Target, a glyoxalase from Bacteroidota (possibly one domain of it): MRPEIITQPSESVLESFQNQTLRPILKQQNELLLAIFRQYVSVRKGAFYKLSETEQLEYISHSVKRDMKFKHYLEGIIAGHFTLEEYQLFLENEEELTKRLINLLVQRLQSQLRLLTK

Starting binder, a nanobody numbered sequentially along its chain: EVQLQASGGGFVQPGGSLRLSCAASGSSFSDYPMGWFRQAPGKEREFVSAIYDEDGVVSYYADSVKGRFTISRDNSKNTVYLQMNSLRAEDTATYYCAPVGGGFSSGDSDYWGQGTQVTVSS

Backbone model:
Amino acid sequence: MRPEIITQPSESVLESFQNQTLRPILKQQNELLLAIFRQYVSVRKGAFYKLSETEQLEYISHSVKRDMKFKHYLEGIIAGHFTLEEYQLFLENEEELTKRLINLLVQRLQSQLRLLTK
Amino acid sequence: EVQLQASGGGFVQPGGSLRLSCAASGSSFSDYPMGWFRQAPGKEREFVSAIYDEDGVVSYYADSVKGRFTISRDNSKNTVYLQMNSLRAEDTATYYCAPVGGGFSSGDSDYWGQGTQVTVSS
């Protein structure tokens, strides 16, 4: 009797979804994401703008990773751009792809910091 | 799996210069922003510099190193560099390179690897 082969998602499956689905959506939505972040800061009295550049980078990371309401809001916005097939693939690896999405959101906002503060 | 190897540290007098290198092995180096961090004995690891290049090159520096340190990367060699000029005793630390995993706190990266020691003393 031959044992069943248990296949784990390969790094190439996860990287493919990241590079073919997540990164293109984030790039296309860049202006919206900046506007959303500006609104986030505005309702918090603009304390972000008084911080040093290094502190602003950390503020972005903390807000996206640790403010669960904001994190879920951003996740929903990006998932709204999935096709049904992409959503099904996302669910198959939801924990790891969510982690990748959150990291990419932080990285994109941090890379655009000077547009946020000009 | 990405393995990071920082090198180029040493002993130098105040006002001197060193150039650190961080070679990555494995795939996908160009997919990640990269950063330099440092830790002095008895202190928390702190951010030094980061480089992002998805939509053109953008670099950031801690205030304590602005104008003295320059980060760069060569994706064809899977290497990130830190040029350190006008070194001061306060720059003495172990320097680490890591992907910027979305945060600059010491708990946000699993890729701290081996560091390289920089000692600035007369």
């Amino acid at each position: 009797m031959r044992p069943e082969i248990i296949t784990q998602p390969s790094e190439s499956v996860l990287e493919s979804f990241q590079n073919q689905t997540l990164r293109p959506i984030l790039k296309q939505q860049n202006e919206l994401l900046l506007a959303i972040f500006r609104q986030y800061v505005s309702v918090r009295k603009g304390a972000f703008y008084k911080l040093s550049e290094t502190e602003q980078l950390e503020y972005i990371s903390h807000s996206v990773k640790r403010d669960m309401k904001f994190k879920h809001y951003l996740e929903g916005i990006i998932a709204g751009h999935f096709t049904l097939e992409e959503y099904q693939l996302f669910l198959e690896n939801e924990e790891e792809l969510t982690k990748r999405l959150i990291n990419l959101l932080v990285q994109r906002l941090q890379s655009q910091l000077r547009l946020l503060t000009k | 799996e990405v393995q990071l190897q920082a090198s180029g540290g040493g002993f130098v007098q105040p006002g001197g210069s060193l150039r650190l290198s961080c070679a990555a092995s494995g795939s996908s180096f160009s997919d990640y922003p990269m950063g330099w961090f440092r830790q002095a004995p008895g202190k928390e690891r702190e951010f030094v510099s980061a480089i992002y290049d998805e939509d053109g090159v953008v670099s950031y520096y801690a205030d304590s190193v602005k104008g003295r340190f320059t980060i760069s990367r060569d994706n064809s060699k899977n290497t990130v560099y830190l040029q350190m000029n006008s070194l001061r005793a306060e720059d003495t630390a172990t320097y680490y390179c890591a992907p910027v995993g979305g945060g600059f706190s010491s708990g946000d990266s699993d890729y701290w690897g081996q560091g390289t020691q920089v000692t600035v003393s007369s």

The site was helical and included target Glu15, Arg23, Glu53 to Arg66, and Asn103 to Leu115. All three binder CDR loops reached it, as did framework residues such as Phe47 and Tyr60. Structures and binding effects alike were computed, not measured, and may be mistaken. Each design was compared with the baseline, the best design up to that point. Substitutions always refer to the binder.

With Ser28Thr/Glu54Leu/Gly101Glu, the modelled interface improved, and this design became the baseline. In CDR2, Glu54 had formed salt bridges with target Arg23 and Arg108, whereas Leu54 packed against Arg108 and Ser111. The hydrocarbon stem of an arginine can suit a nonpolar neighbour, which may have contributed. Thr28 in CDR1 gave up a hydrogen bond to target Glu15, and Glu101 in CDR3 kept the backbone hydrogen bond to target Lys65.

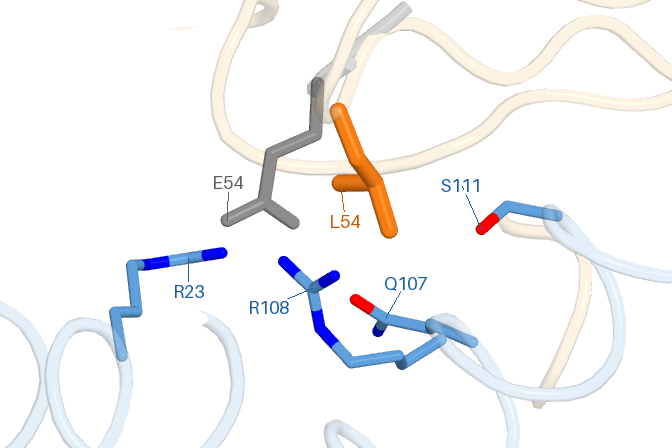
Glu54Leu beside target Arg23, Gln107, Arg108 and Ser111, with the old side chain gray, the new one orange and target residues blue. These views use one predicted model apiece and draw its polar contacts as dashes; only those that persist from model to model count as bonds in the text.

Val100Glu/Phe104Thr, both in CDR3, was predicted to be damaging. Phe104 had rested on target Leu57 and Glu58, but the small, polar Thr104 made no lasting contact, plausibly leaving the leucine uncovered. Glu100, like the valine, only grazed the target.

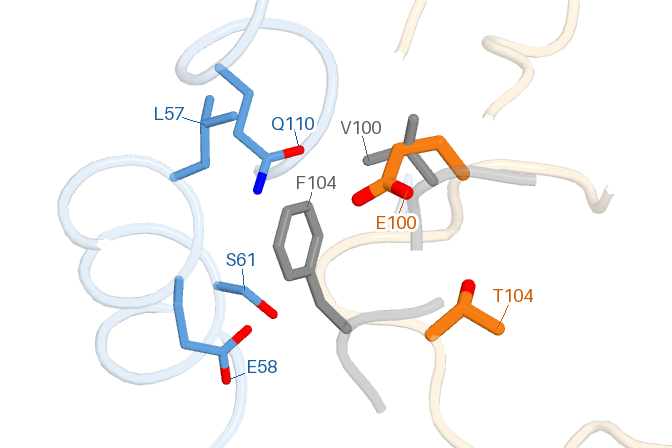
Phe104Thr and Val100Glu with target Leu57, Glu58, Ser61 and Gln110.

Predicted binding was much weaker for Tyr52Leu/Phe104Leu. In CDR2, Leu52 still met target Gln110 and Ser111, but lacked the tyrosine's packing on Gln107 and hydrogen bond to Gln110. Leu104 retained target Leu57 and Glu58 and added Thr54, so the missing ring at 52 seemed the likelier cause.

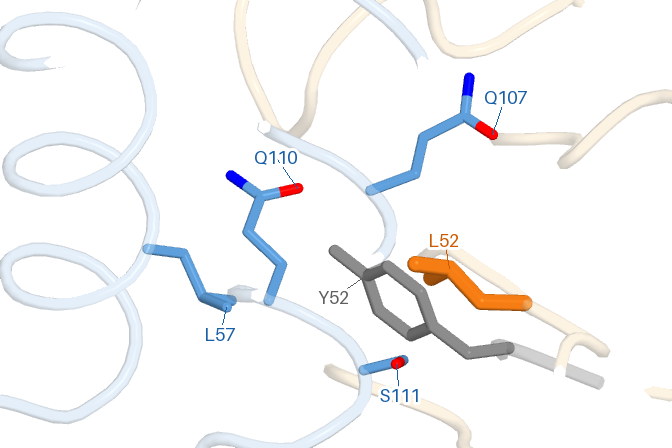
Tyr52Leu with target Leu57, Gln107, Gln110 and Ser111.

The CDR1 pair Asp31Glu/Pro33Ile was expected to reduce affinity. Glu31 no longer lay near the like charge of target Glu15, and traded a backbone hydrogen bond to Arg23 for packing. Ile33 sat against target Gln107 as proline had. These contacts offered no clear explanation.

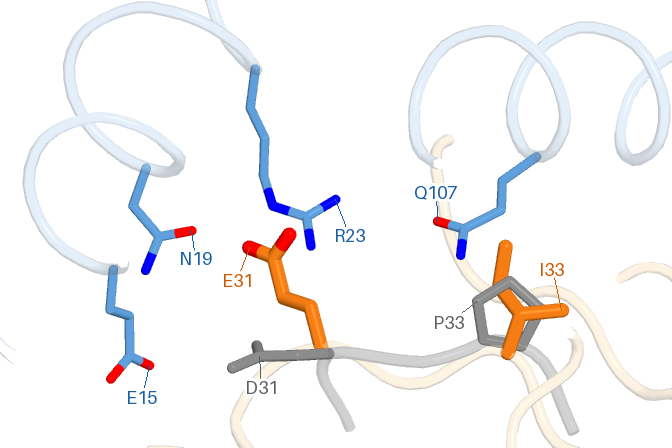
Asp31Glu and Pro33Ile with target Glu15, Asn19, Arg23 and Gln107.

On introducing Pro33His/Val58Asn, the modelled interface deteriorated sharply. His33 stayed against target Gln107, and Asn58 in CDR2 hydrogen-bonded to the backbone of target Ser111, which valine had only brushed. However, binder Tyr60 lost its packing and hydrogen bond with target Gln110, suggesting that the new bond did not repay a disturbance nearby.

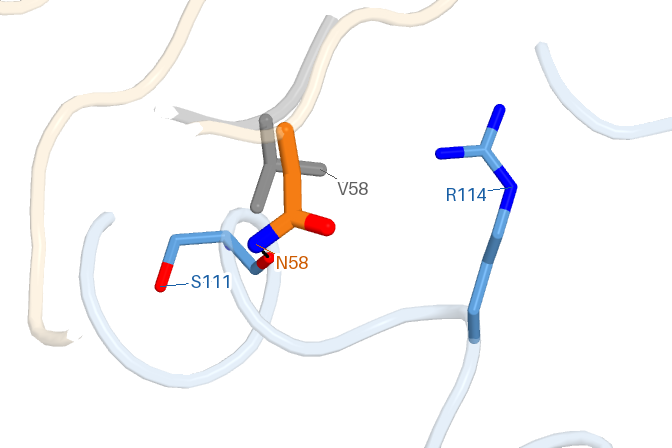
Val58Asn with target Ser111 and Arg114.

Ser59Val/Phe104Val was predicted to be tolerated, with no clear gain, and was not retained. The bond from CDR2 residue 59 to target Arg114 used the binder's backbone and survived. Val104 still packed on target Leu57, while its backbone and binder Ser105 hydrogen-bonded to target Glu58. A ring at 104 thus appeared dispensable.

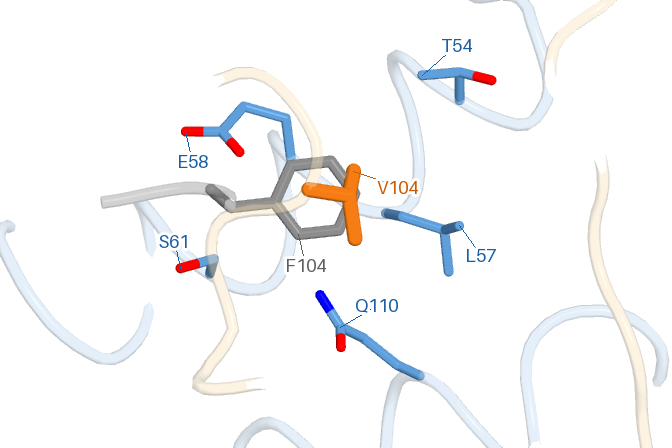
Phe104Val with target Thr54, Leu57, Glu58, Ser61 and Gln110.

Thr28Asn/Glu101Ala left predicted binding about the same, and the baseline stood. Asn28 restored a hydrogen bond to target Glu15, and Ala101 preserved the backbone bond to target Lys65, which needs no particular side chain. Unless the effects cancelled, the acid at 101 contributed little here.

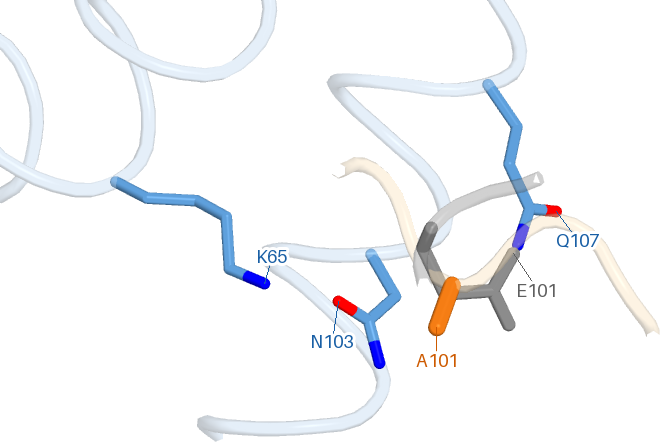
Glu101Ala with target Lys65, Asn103 and Gln107.

Gly56Tyr/Val100Pro was expected to enhance affinity and was carried forward. Gly56 in CDR2 had made no persistent contact, whereas Tyr56 both packed against and hydrogen-bonded to target Gln112. Pro100 remained marginal to target Gln110, but may have helped by stiffening CDR3. Binder Val58 also settled onto target Ser111, and binder Glu101 onto target Val106 and Gln107.

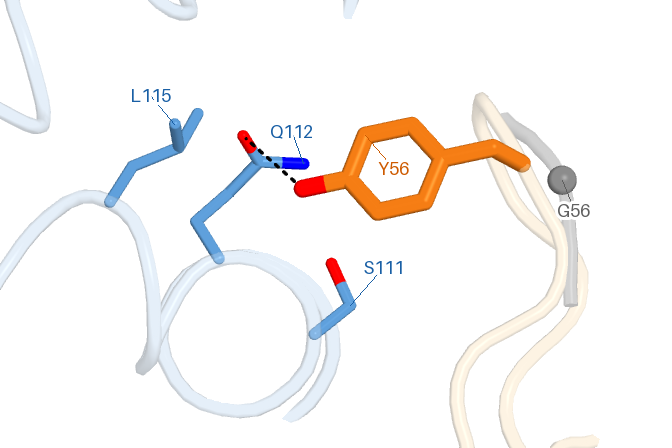
Gly56Tyr with target Ser111, Gln112 and Leu115.

Predicted binding was weaker with Pro33Leu/Ser105Asp. Asp105 in CDR3 turned a glancing contact with target Arg66 into a salt bridge, and Leu33 remained on target Gln107. Yet binder Tyr56 left target Gln112, and binder Leu54 left target Ser111. As with isoleucine and histidine, bulk at 33 may have hindered a close fit.

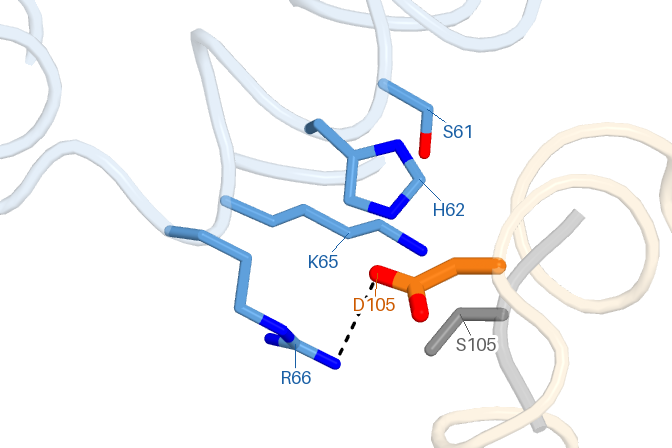
Ser105Asp with target Ser61, His62, Lys65 and Arg66.

Pro33Ala/Gly102Leu was predicted to be advantageous and became the new baseline. Ala33 kept the packing on target Gln107 with a smaller side chain, consistent with limited room there. Leu102 in CDR3 lightly touched target Lys65 and Asn103, where glycine had made no stable contact, and binder Tyr32 came to lie against target Arg23. Neither substitution was tested alone.

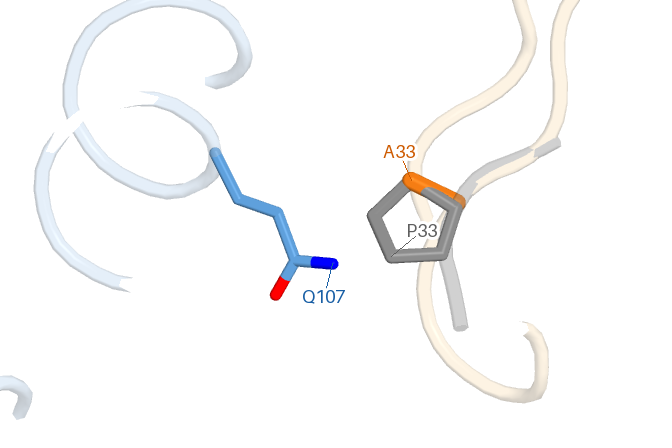
Pro33Ala with target Gln107.

Leu54Phe/Pro100Ala was expected to reduce affinity greatly. Leu54 had by now packed against target Gln107, Arg108 and Ser111, but Phe54 kept only Gln107, perhaps because its flat ring fitted poorly. Ala100 lost proline's rigidity and its slight contact with target Gln110. A new salt bridge from binder Asp31 to target Arg23 did not compensate.

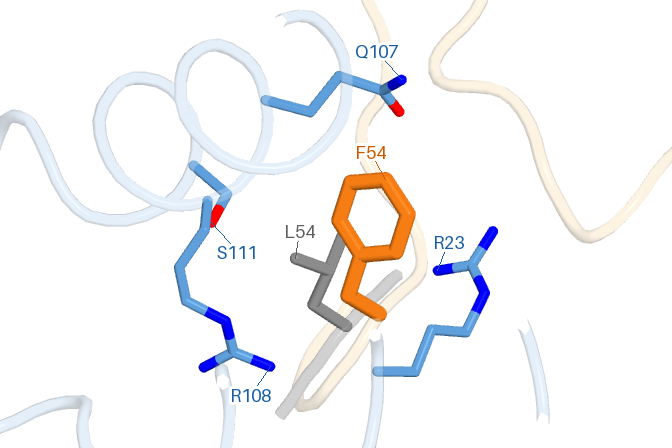
Leu54Phe with target Arg23, Gln107, Arg108 and Ser111.

For Tyr52Asp/Leu54Ser, predicted binding was far weaker. The binder could not be placed reliably, so its contacts could not be interpreted. Small polar side chains had replaced both larger ones lying on target Gln107 and Ser111, presumably removing much of the packing surface.

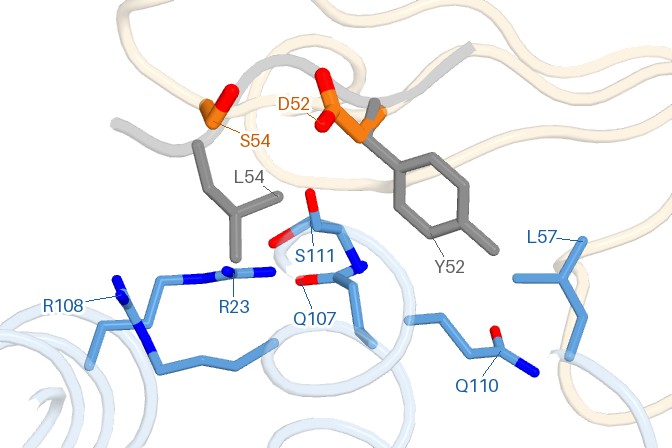
Tyr52Asp and Leu54Ser, laid onto the baseline's pose, with target Gln107, Arg108, Gln110 and Ser111.

The modelled interface deteriorated markedly with Tyr52Met/Leu54Tyr/Phe104Tyr. Met52 lost target Gln107 and the hydrogen bond to Gln110. Tyr54 hydrogen-bonded to target Gln107 but left Ser111, while Tyr104 extended its packing to target Gln110. In the framework, Phe47 lost target Leu57, and Tyr60 lost its bonds to the backbone of target Ser111 and Leu113. No single substitution could be blamed.

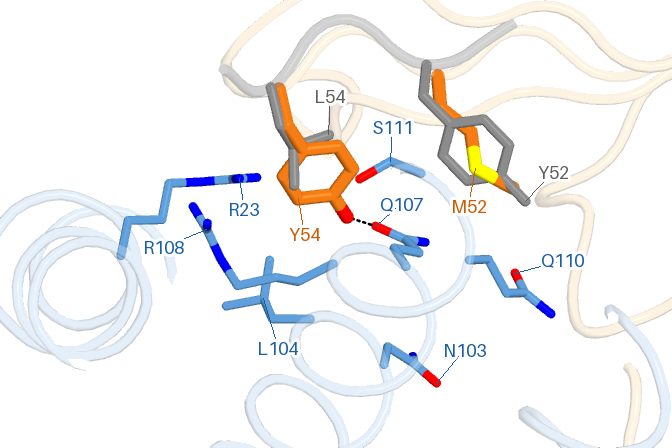
Leu54Tyr and Tyr52Met with target Gln107, Arg108, Gln110 and Ser111.

Tyr52Phe/Leu54Ile was predicted to be roughly neutral and was not adopted. Phe52 kept the packing on target Gln107, Gln110 and Ser111 without the hydrogen bond, suggesting that the ring mattered more than the hydroxyl. Ile54 held target Gln107 and Arg108, though not Ser111. Binder Glu101 gained a backbone bond to target Gln110, while binder Tyr60 lost its bond to that residue and binder Asp108 its salt bridge to target Lys65.

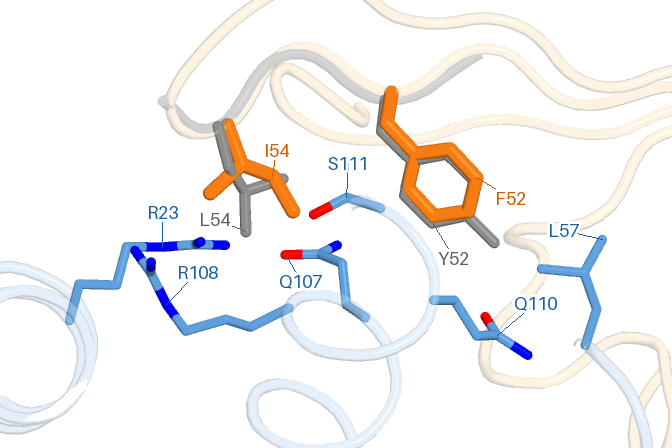
Tyr52Phe and Leu54Ile with target Gln107, Arg108, Gln110 and Ser111.

Tyr56Gly/Pro100Val, which restored the starting residues, was predicted to be severely damaging. The contacts with target Gln112 vanished, and binder Tyr32, Val58 and Glu101 left target Arg23, Ser111 and Val106, respectively. Binder Asp31 bonded to target Gln18 and Arg23 but approached the like-charged Glu15. This supported the value of the Tyr56/Pro100 pair without separating its members.

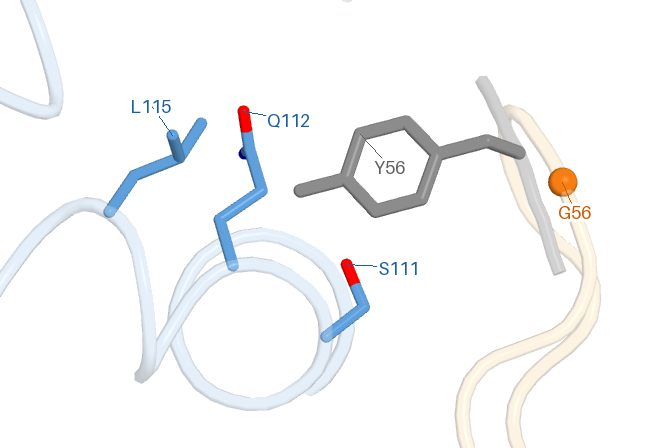
Tyr56Gly with target Ser111, Gln112 and Leu115.

Thr28Gln/Tyr52Thr made predicted binding much weaker. Thr52 touched the same target residues as tyrosine, without the hydrogen bond, but the binder shifted, possibly to accommodate the shorter side chain. Residue 28 exchanged a backbone bond to target Glu15 for a hydrogen bond to Glu96. Binder Ser27 and Ser30 gained hydrogen bonds, while binder Tyr32, Ala33 and Phe47 lost packing.

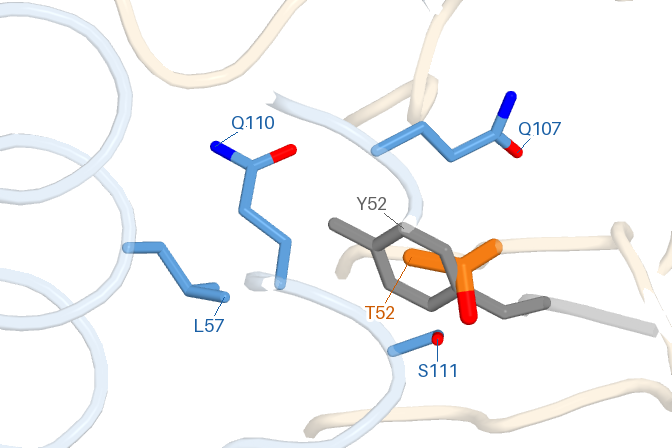
Tyr52Thr with target Leu57, Gln107, Gln110 and Ser111.

With Tyr32Ile/Tyr52Phe, expected affinity was essentially unchanged, and the baseline was kept. Ile32 in CDR1 packed on target Gln107, whereas tyrosine had lain on Arg23. Phe52 again preserved the ring's packing while binder Glu101 gained a backbone bond to target Gln110, reinforcing the inference that the hydroxyl was optional.

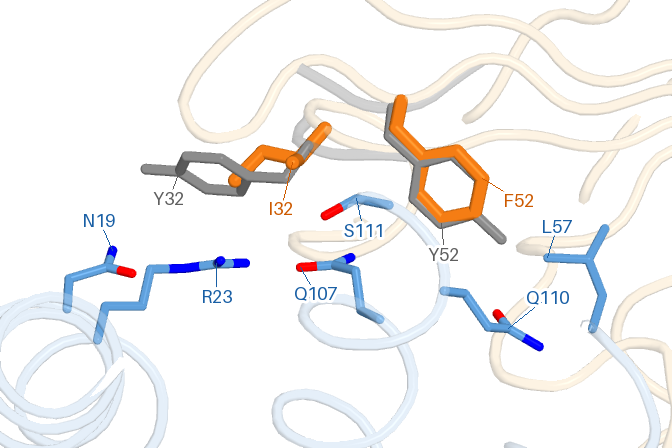
Tyr52Phe and Tyr32Ile with target Arg23, Gln107, Gln110 and Ser111.

The best design overall carried Ser28Thr/Pro33Ala/Glu54Leu/Gly56Tyr/Val100Pro/Gly101Glu/Gly102Leu. Its interface was modelled with confidence, and its predicted binding was far stronger than at the start.

Final sequence: EVQLQASGGGFVQPGGSLRLSCAASGSTFSDYAMGWFRQAPGKEREFVSAIYDLDYVVSYYADSVKGRFTISRDNSKNTVYLQMNSLRAEDTATYYCAPPELGFSSGDSDYWGQGTQVTVSS

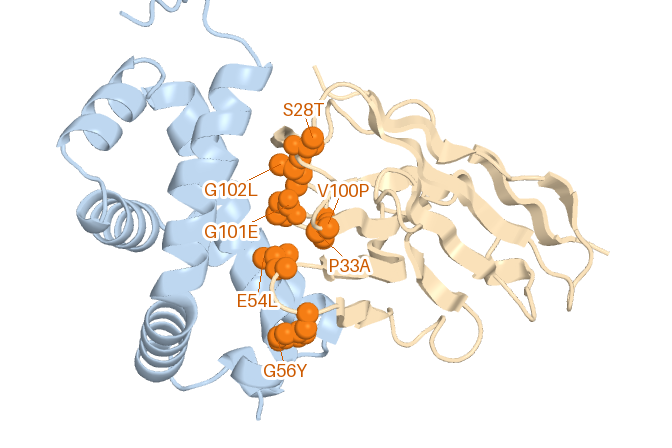
The whole final complex, with the target pale blue, the binder pale orange and side chains that differ from the start as orange spheres.

The predictions favored close packing along target Gln107 to Arg114, although positional preferences were inferred from combined substitutions. On the binder, they favored an aromatic ring at 52, a branched aliphatic residue such as Leu or Ile at 54, a small residue at 33, and Tyr56 against target Gln112 together with Pro100. Phe or Val at 104 and framework Phe47 covered target Leu57, while framework Tyr60 hydrogen-bonded to the target backbone. Binder Asp55 and Asp108 supplied salt bridges to target Arg108 and Lys65, respectively. Binder positions 59 and 101, which bonded through their backbone, appeared more permissive. The predictions disfavored designs with a nonaromatic residue at 52, an aromatic or serine at 54, or bulk at 33, and those that gained a salt bridge or hydrogen bond while giving up packing on this helix.